Shaping a nanobody to the acidic surface of a DUF7344 protein

An acidic protein surface poses a chemical problem: its carboxylates are well solvated, so a binder that covers them must replace the water it displaces while also fitting the nonpolar groups between them. The target here, a DUF7344 domain-containing protein from Halobacteria, has such a surface. None of these binders was made or assayed, and all structures and binding effects are predictions.

Target sequence: MREDASRMAEDTWESLLTAISDPYRRQLLVALLDHNPQDDADLDPLDVVAETERESTVLESELVHNHLPKLDAMEIIRWDRDSGEISTGPEWDEVAPILELIHDHREDLPDGWL

Starting nanobody: QVQLQESGGGLVQAGGSLRLSCAASGQISSNYSMGWFRQAPGKEREFVALIGAGTSRTYYADSVQGRFTISRDNAETTVYLQMNSLKPEDTAVYYCAATNWINTVKQERYQYWGQGTQVTVSS

Numbering is sequential along each chain, rather than by an antibody scheme. Mutated residues belong to the binder, and their contacts to the target. Each variant is built on, and compared with, the best design so far.

Variant p.Ser56Lys replaces a CDR2 serine that hydrogen-bonds to the target's Glu100. The prediction is a loss in affinity, and the starting design stays. No reliable binding mode emerges. Despite its complementary charge, lysine may be too long for this spot.

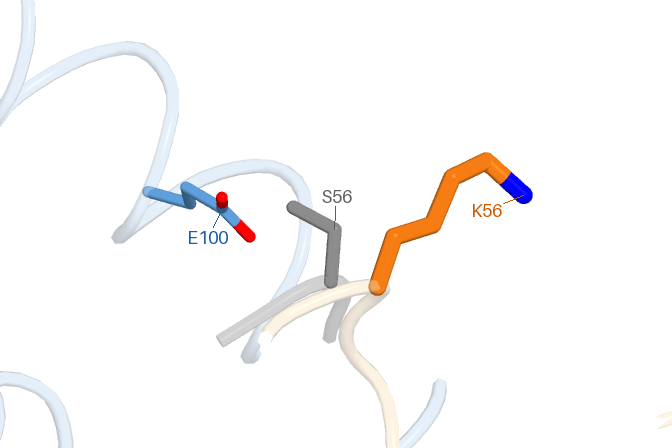
Close-up of p.Ser56Lys by target Glu100, with the old side chain gray, the new one orange and the target blue. Only one of the repeated predictions is pictured each time, with dashes for its possible hydrogen bonds; the discussion ignores those that don't recur across predictions.

In p.Leu50Asn/p.Asn103Asp/p.Arg109Asp, CDR2's Leu50 originally grazes Pro37. In CDR3, Asn103 hydrogen-bonds to the backbone of Leu32, Leu33 and His35, and Arg109 forms salt bridges with Asp42 and Glu85. Predicted affinity falls, and the placement becomes uncertain. Aspartate cannot donate side-chain hydrogen bonds and probably repels nearby acids, though no single mutation can be blamed.

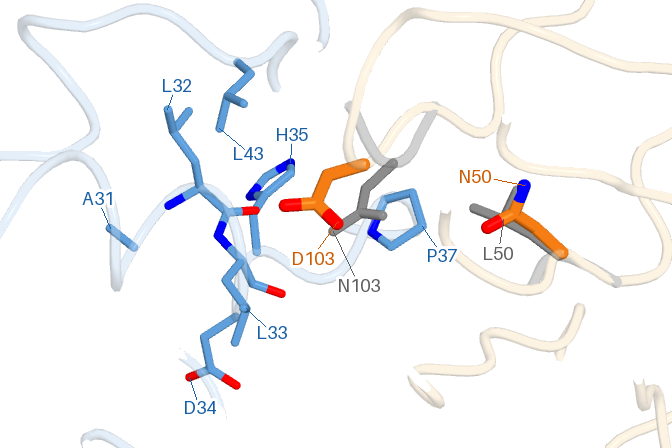
Mutations p.Asn103Asp and p.Leu50Asn, laid onto the earlier pose, near target Leu32, Leu33, His35 and Pro37.

Variant p.Arg57Met/p.Ile102Phe changes a CDR2 arginine that salt-bridges Asp34 and bonds to Leu33's backbone, and a CDR3 isoleucine resting against Leu32, Ser87, Thr88 and Trp92. Modelled binding is up sharply, and both mutations are kept. Met57 lies against Leu33 and Glu100, while Phe102 additionally reaches Leu43 and Ile86. Fuller nonpolar packing may outweigh the lost salt bridge, but the two contributions cannot be separated.

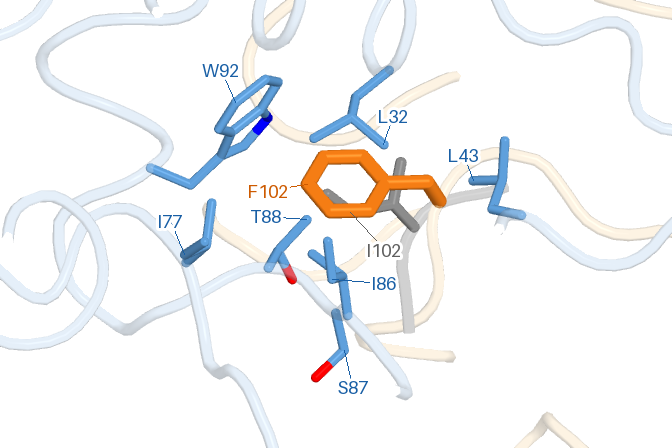
Mutation p.Ile102Phe among target Leu32, Leu43, Ile86 and Trp92.

Variant p.Val105Asn alters a CDR3 valine touching Pro37 and Gln38. The computed result is a gain in affinity, and the mutation is carried forward. Asn105 still touches Pro37 and now hydrogen-bonds to its backbone and to Gln38. An amide probably satisfies polar groups that valine could only cover. Nearby, binder Phe102 trades Leu43 for Ile77.

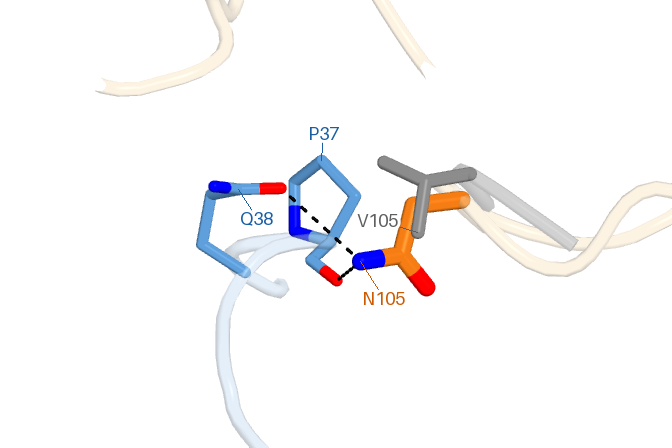
Mutation p.Val105Asn beside target Pro37 and Gln38.

In p.Asn31His/p.Tyr59Phe/p.Trp101Lys, CDR1's Asn31 starts out hydrogen-bonded to Thr88 and Gly89. CDR2's Tyr59 bonds to Leu33's backbone and touches Asn36 and Pro37, while CDR3's Trp101 covers Glu85 and Ser87. Predicted affinity rises, and all three mutations stay. His31 lies along Thr88 to Pro90, Phe59 along Asp34 to Pro37, and Lys101 against Glu85. Broader ring packing or added positive charge could be responsible.

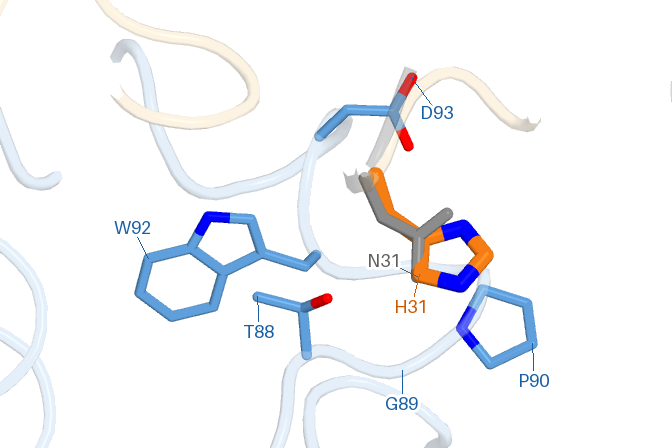
Mutation p.Asn31His near target Thr88, Gly89 and Pro90.

Variant p.His31Asn/p.Arg109Lys gives up the ring along Thr88 to Pro90 and the arginine bridging Asp42 and Glu85. Modelled binding is about flat, so neither is adopted. Asn31 hydrogen-bonds to the backbone of Gly89, Pro90 and Asp93, perhaps offsetting the lost packing. Lys109 bridges only Glu85.

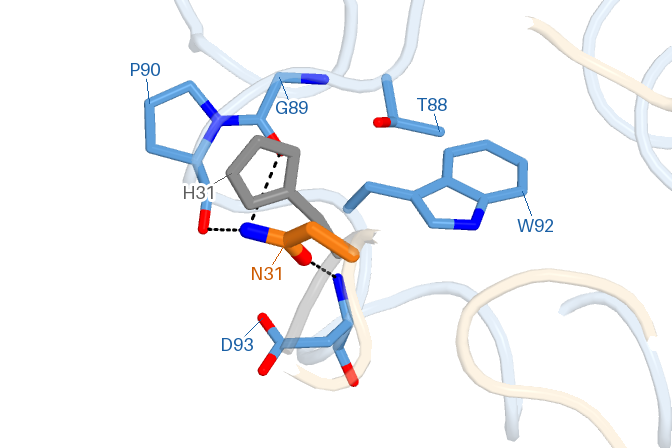
Mutation p.His31Asn near target Thr88, Pro90 and Asp93.

Variant p.Lys101Ser/p.Arg109Lys changes both basic residues that meet Glu85. Essentially no change in affinity is predicted. Ser101 only brushes Ser87, while Lys109 keeps the Glu85 salt bridge, which may be enough here.

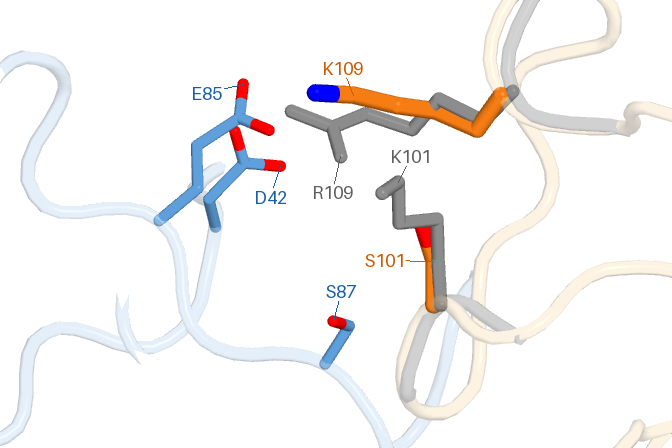
Mutations p.Arg109Lys and p.Lys101Ser near target Asp42, Glu85 and Ser87.

In p.Ser30His/p.Ala53Met/p.Arg109Asn, CDR1's Ser30 initially hydrogen-bonds to Asp93, CDR2's Ala53 bonds through its backbone to Trp92, and Arg109 pairs with its acids. Computed affinity falls. Met53 adds packing against Thr88 and Trp92, but His30 hardly reaches Asp93 and Asn109 makes no salt bridge. The polar losses probably exceed the gain.

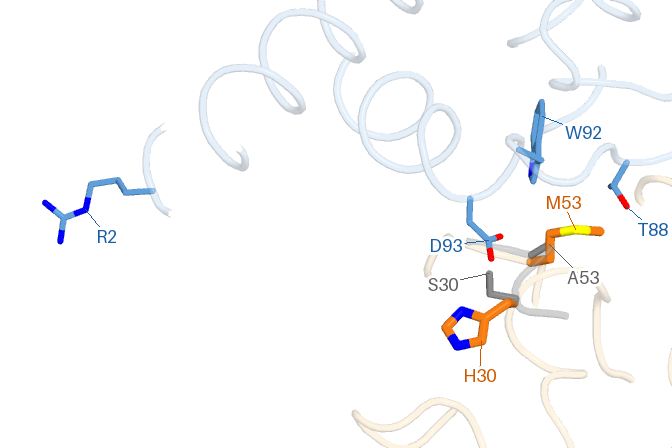
Mutations p.Ala53Met and p.Ser30His near target Thr88, Trp92 and Asp93.

Variant p.Ser30Asp/p.Thr55Arg replaces Asp93's hydrogen-bond partner and a CDR2 threonine nestled against Leu33, Ala96 and Glu100. Predicted binding is down. Asp30 puts negative charge beside Asp93, and Arg55 finds no lasting contact. Both repulsion and lost packing may contribute.

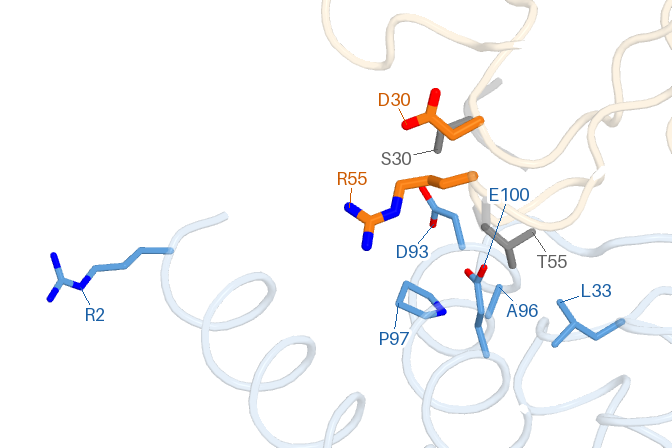
Mutations p.Thr55Arg and p.Ser30Asp near target Leu33, Asp93, Ala96 and Glu100.

Variant p.His31Asn alone removes the ring lying along Thr88 to Pro90. The model shows no appreciable change in affinity. Asn31 keeps the main-chain bond to Thr88 and adds hydrogen bonds to neighbouring target backbone. The earlier triple gain therefore probably owes more to position 59 or 101.

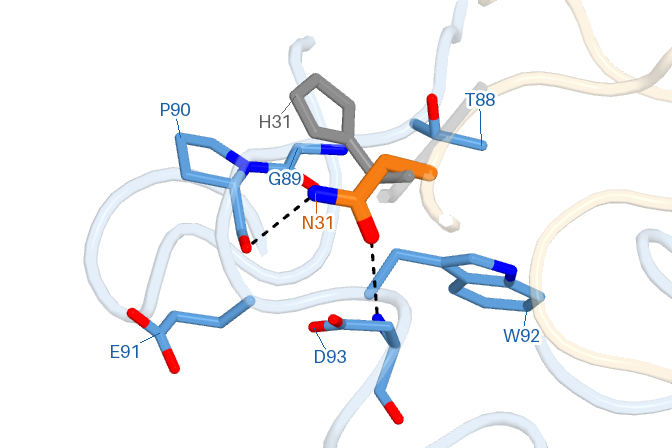
Mutation p.His31Asn beside target Thr88, Gly89, Pro90 and Asp93.

In p.Ser30Tyr/p.Met57Ile/p.Phe102Tyr, Ser30 begins bonded to Asp93, and Met57 spans Leu33, Asp34, Glu100 and the target's His103. Phe102 sits among Leu32, Ile77, Ile86, Ser87, Thr88 and Trp92. Predicted affinity falls steeply. Tyr30 loses the hydrogen bond, Ile57 reaches only Leu33 and Glu100, and Tyr102 shifts to bond with Asp42 and Leu43's backbone. Its hydroxyl may draw the ring out of its nonpolar pocket, although all three mutations could matter.

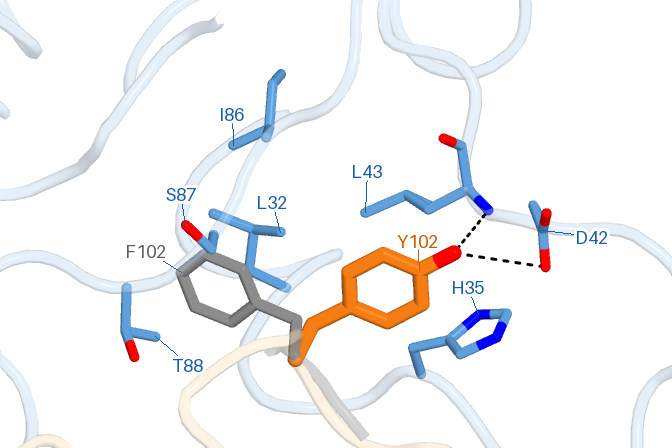
Mutation p.Phe102Tyr near target Leu32, His35, Asp42 and Leu43.

Variant p.Arg109Lys isolates the residue bridging Asp42 and Glu85. Computed binding is roughly flat. Lys109 pairs only with Glu85, suggesting that its Asp42 bridge is dispensable, perhaps because binder Lys106 also serves that acid.

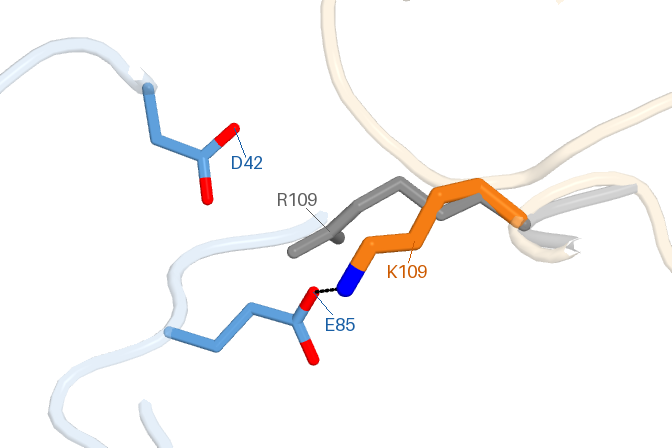
Mutation p.Arg109Lys beside target Asp42 and Glu85.

Variant p.Phe102Tyr/p.Arg109Asn alters the ring beside Trp92 and the arginine between the acids. A loss in affinity is predicted. Tyr102 again leaves Ile86 and Trp92 for His35, Asp42 and Leu43, and Asn109 holds no stable contact. Either the displaced ring or the missing charge could explain the loss.

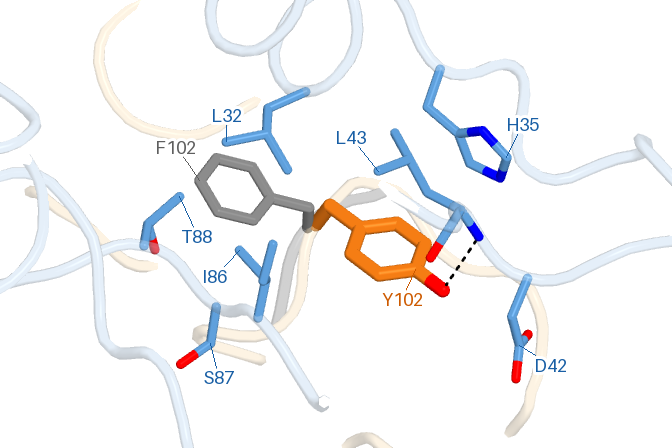
Mutation p.Phe102Tyr near target Leu32, Asp42, Leu43 and Ile86.

Variant p.Lys101Ser shortens the side chain resting against Glu85. Modelled affinity stays about level. Ser101 makes only glancing contact with Ser87, so the lysine apparently contributes little.

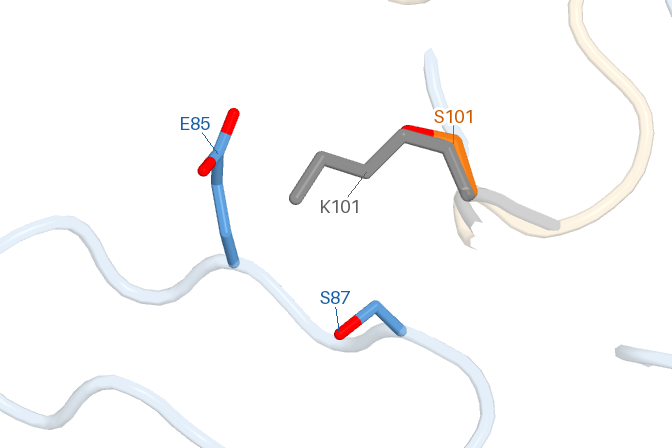
Mutation p.Lys101Ser near target Glu85 and Ser87.

In p.Ser30Asn/p.Gly54Leu/p.Phe102Asn, Ser30 starts bonded to Asp93, CDR2's Gly54 skims Asp93, Ala96 and Pro97, and Phe102 fills its pocket. Predicted binding is far down, with no dependable arrangement of the complex. Leucine may crowd the target helix, and asparagine is probably too small and polar to replace the ring.

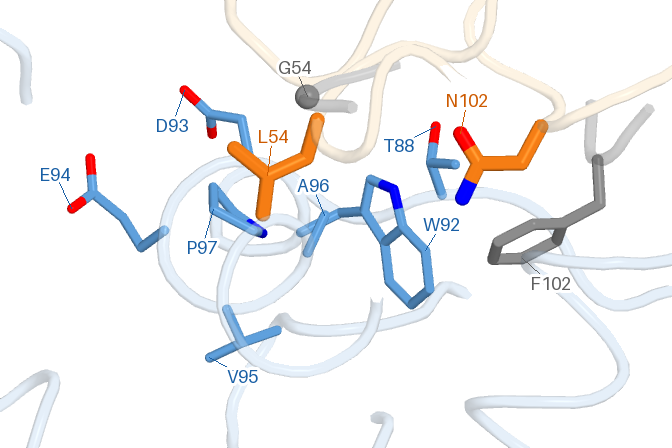
Mutations p.Phe102Asn and p.Gly54Leu, laid onto the earlier pose, near target Trp92, Asp93, Ala96 and Pro97.

Variant p.Ser56Ala/p.Phe59Met/p.Asn103Ser changes the serine bonded to Glu100, the ring along Asp34 to Pro37, and the amide bonded to the backbone of Leu32, Leu33 and His35. The computed loss in affinity is large, and the binder cannot be placed reliably. Shorter polar reach and the missing ring may together loosen its hold on this loop.

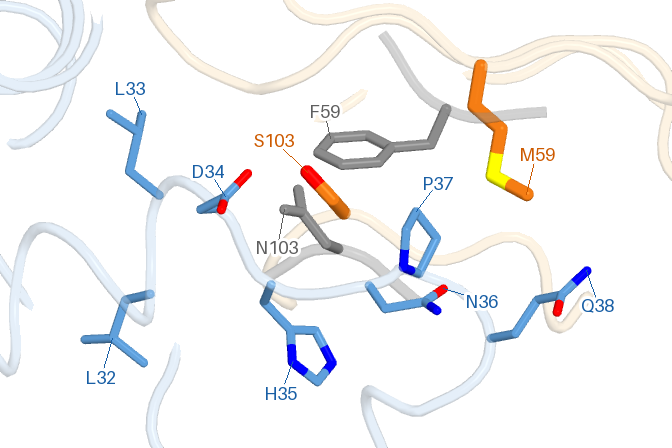
Mutations p.Phe59Met and p.Asn103Ser along target Leu32 to Gln38.

Variant p.Ser30Asn/p.Ser56Asn replaces the serines that hydrogen-bond to Asp93 and Glu100. Predicted affinity stays roughly level. Asn30 still touches Asp93, and Asn56 keeps a main-chain bond to Glu100. Both side-chain hydrogen bonds disappear, so modest size may matter more than the hydroxyls.

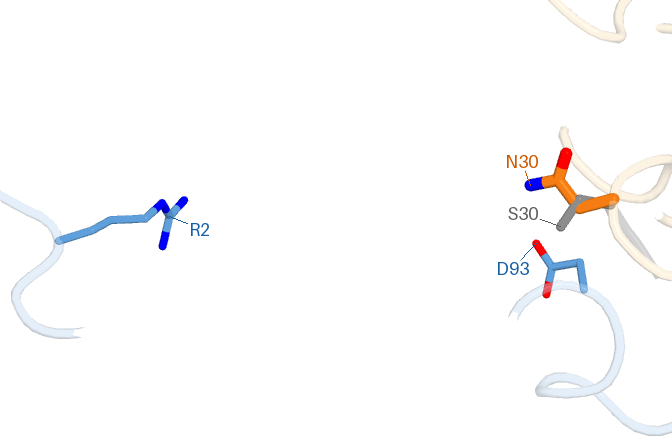
Mutation p.Ser30Asn near target Arg2 and Asp93.

In p.Leu50Ile/p.Phe59His/p.Lys101Leu, Leu50 initially grazes Pro37, Phe59 covers Asp34 to Pro37, and Lys101 touches Glu85. Modelled binding is down. Ile50 still grazes Pro37 and Leu101 touches Glu85 and Ser87. His59 bonds to His35's backbone but covers only Asn36 and Pro37, and binder Asn103 loses its bond to Leu32. Reduced packing along this loop is a plausible, unisolated cause.

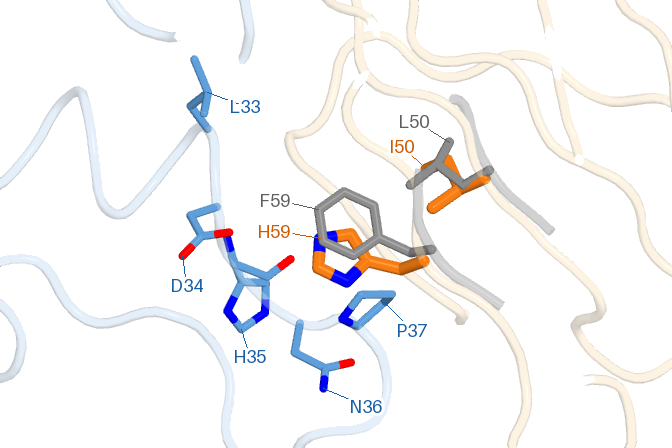
Mutations p.Phe59His and p.Leu50Ile near target Asp34, His35, Asn36 and Pro37.

The best design overall is p.Asn31His/p.Arg57Met/p.Tyr59Phe/p.Trp101Lys/p.Ile102Phe/p.Val105Asn. It has a confidently modelled interface and is predicted to bind far better than the start.

Final sequence: QVQLQESGGGLVQAGGSLRLSCAASGQISSHYSMGWFRQAPGKEREFVALIGAGTSMTFYADSVQGRFTISRDNAETTVYLQMNSLKPEDTAVYYCAATNKFNTNKQERYQYWGQGTQVTVSS

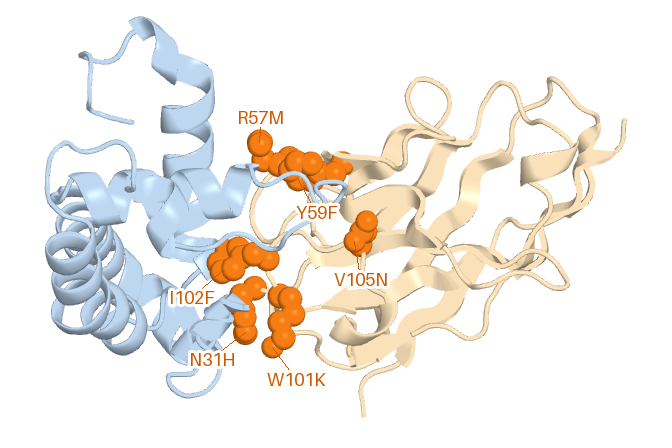
The final complex, with the target pale blue, the binder pale orange and side chains that differ from the start as orange spheres.

For this target, the predictions favor nonpolar packing bordered by neutral hydrogen bonding. They favor binder Phe102 in the pocket formed by Leu32, Ile77, Ile86 and Trp92, with binder Met57 and Phe59 covering Leu33 to Pro37, although these were only changed in combinations. Binder Asn103 bonds to exposed target backbone, and Asn105, which engages Pro37 and Gln38, is the one gain shown in isolation. A positive residue, arginine or lysine, suits binder position 109 opposite Glu85. Binder positions 30 and 56 accept serine or asparagine, position 31 histidine or asparagine, and position 101 lysine or serine.

The predictions disfavor lysine at binder position 56 and, on evidence from combined mutations, polar residues at 102, bulky ones at 54 and 55, and acids at 30, 103 and 109. Even on this acidic surface, they favor positive charge only where the side chain fits.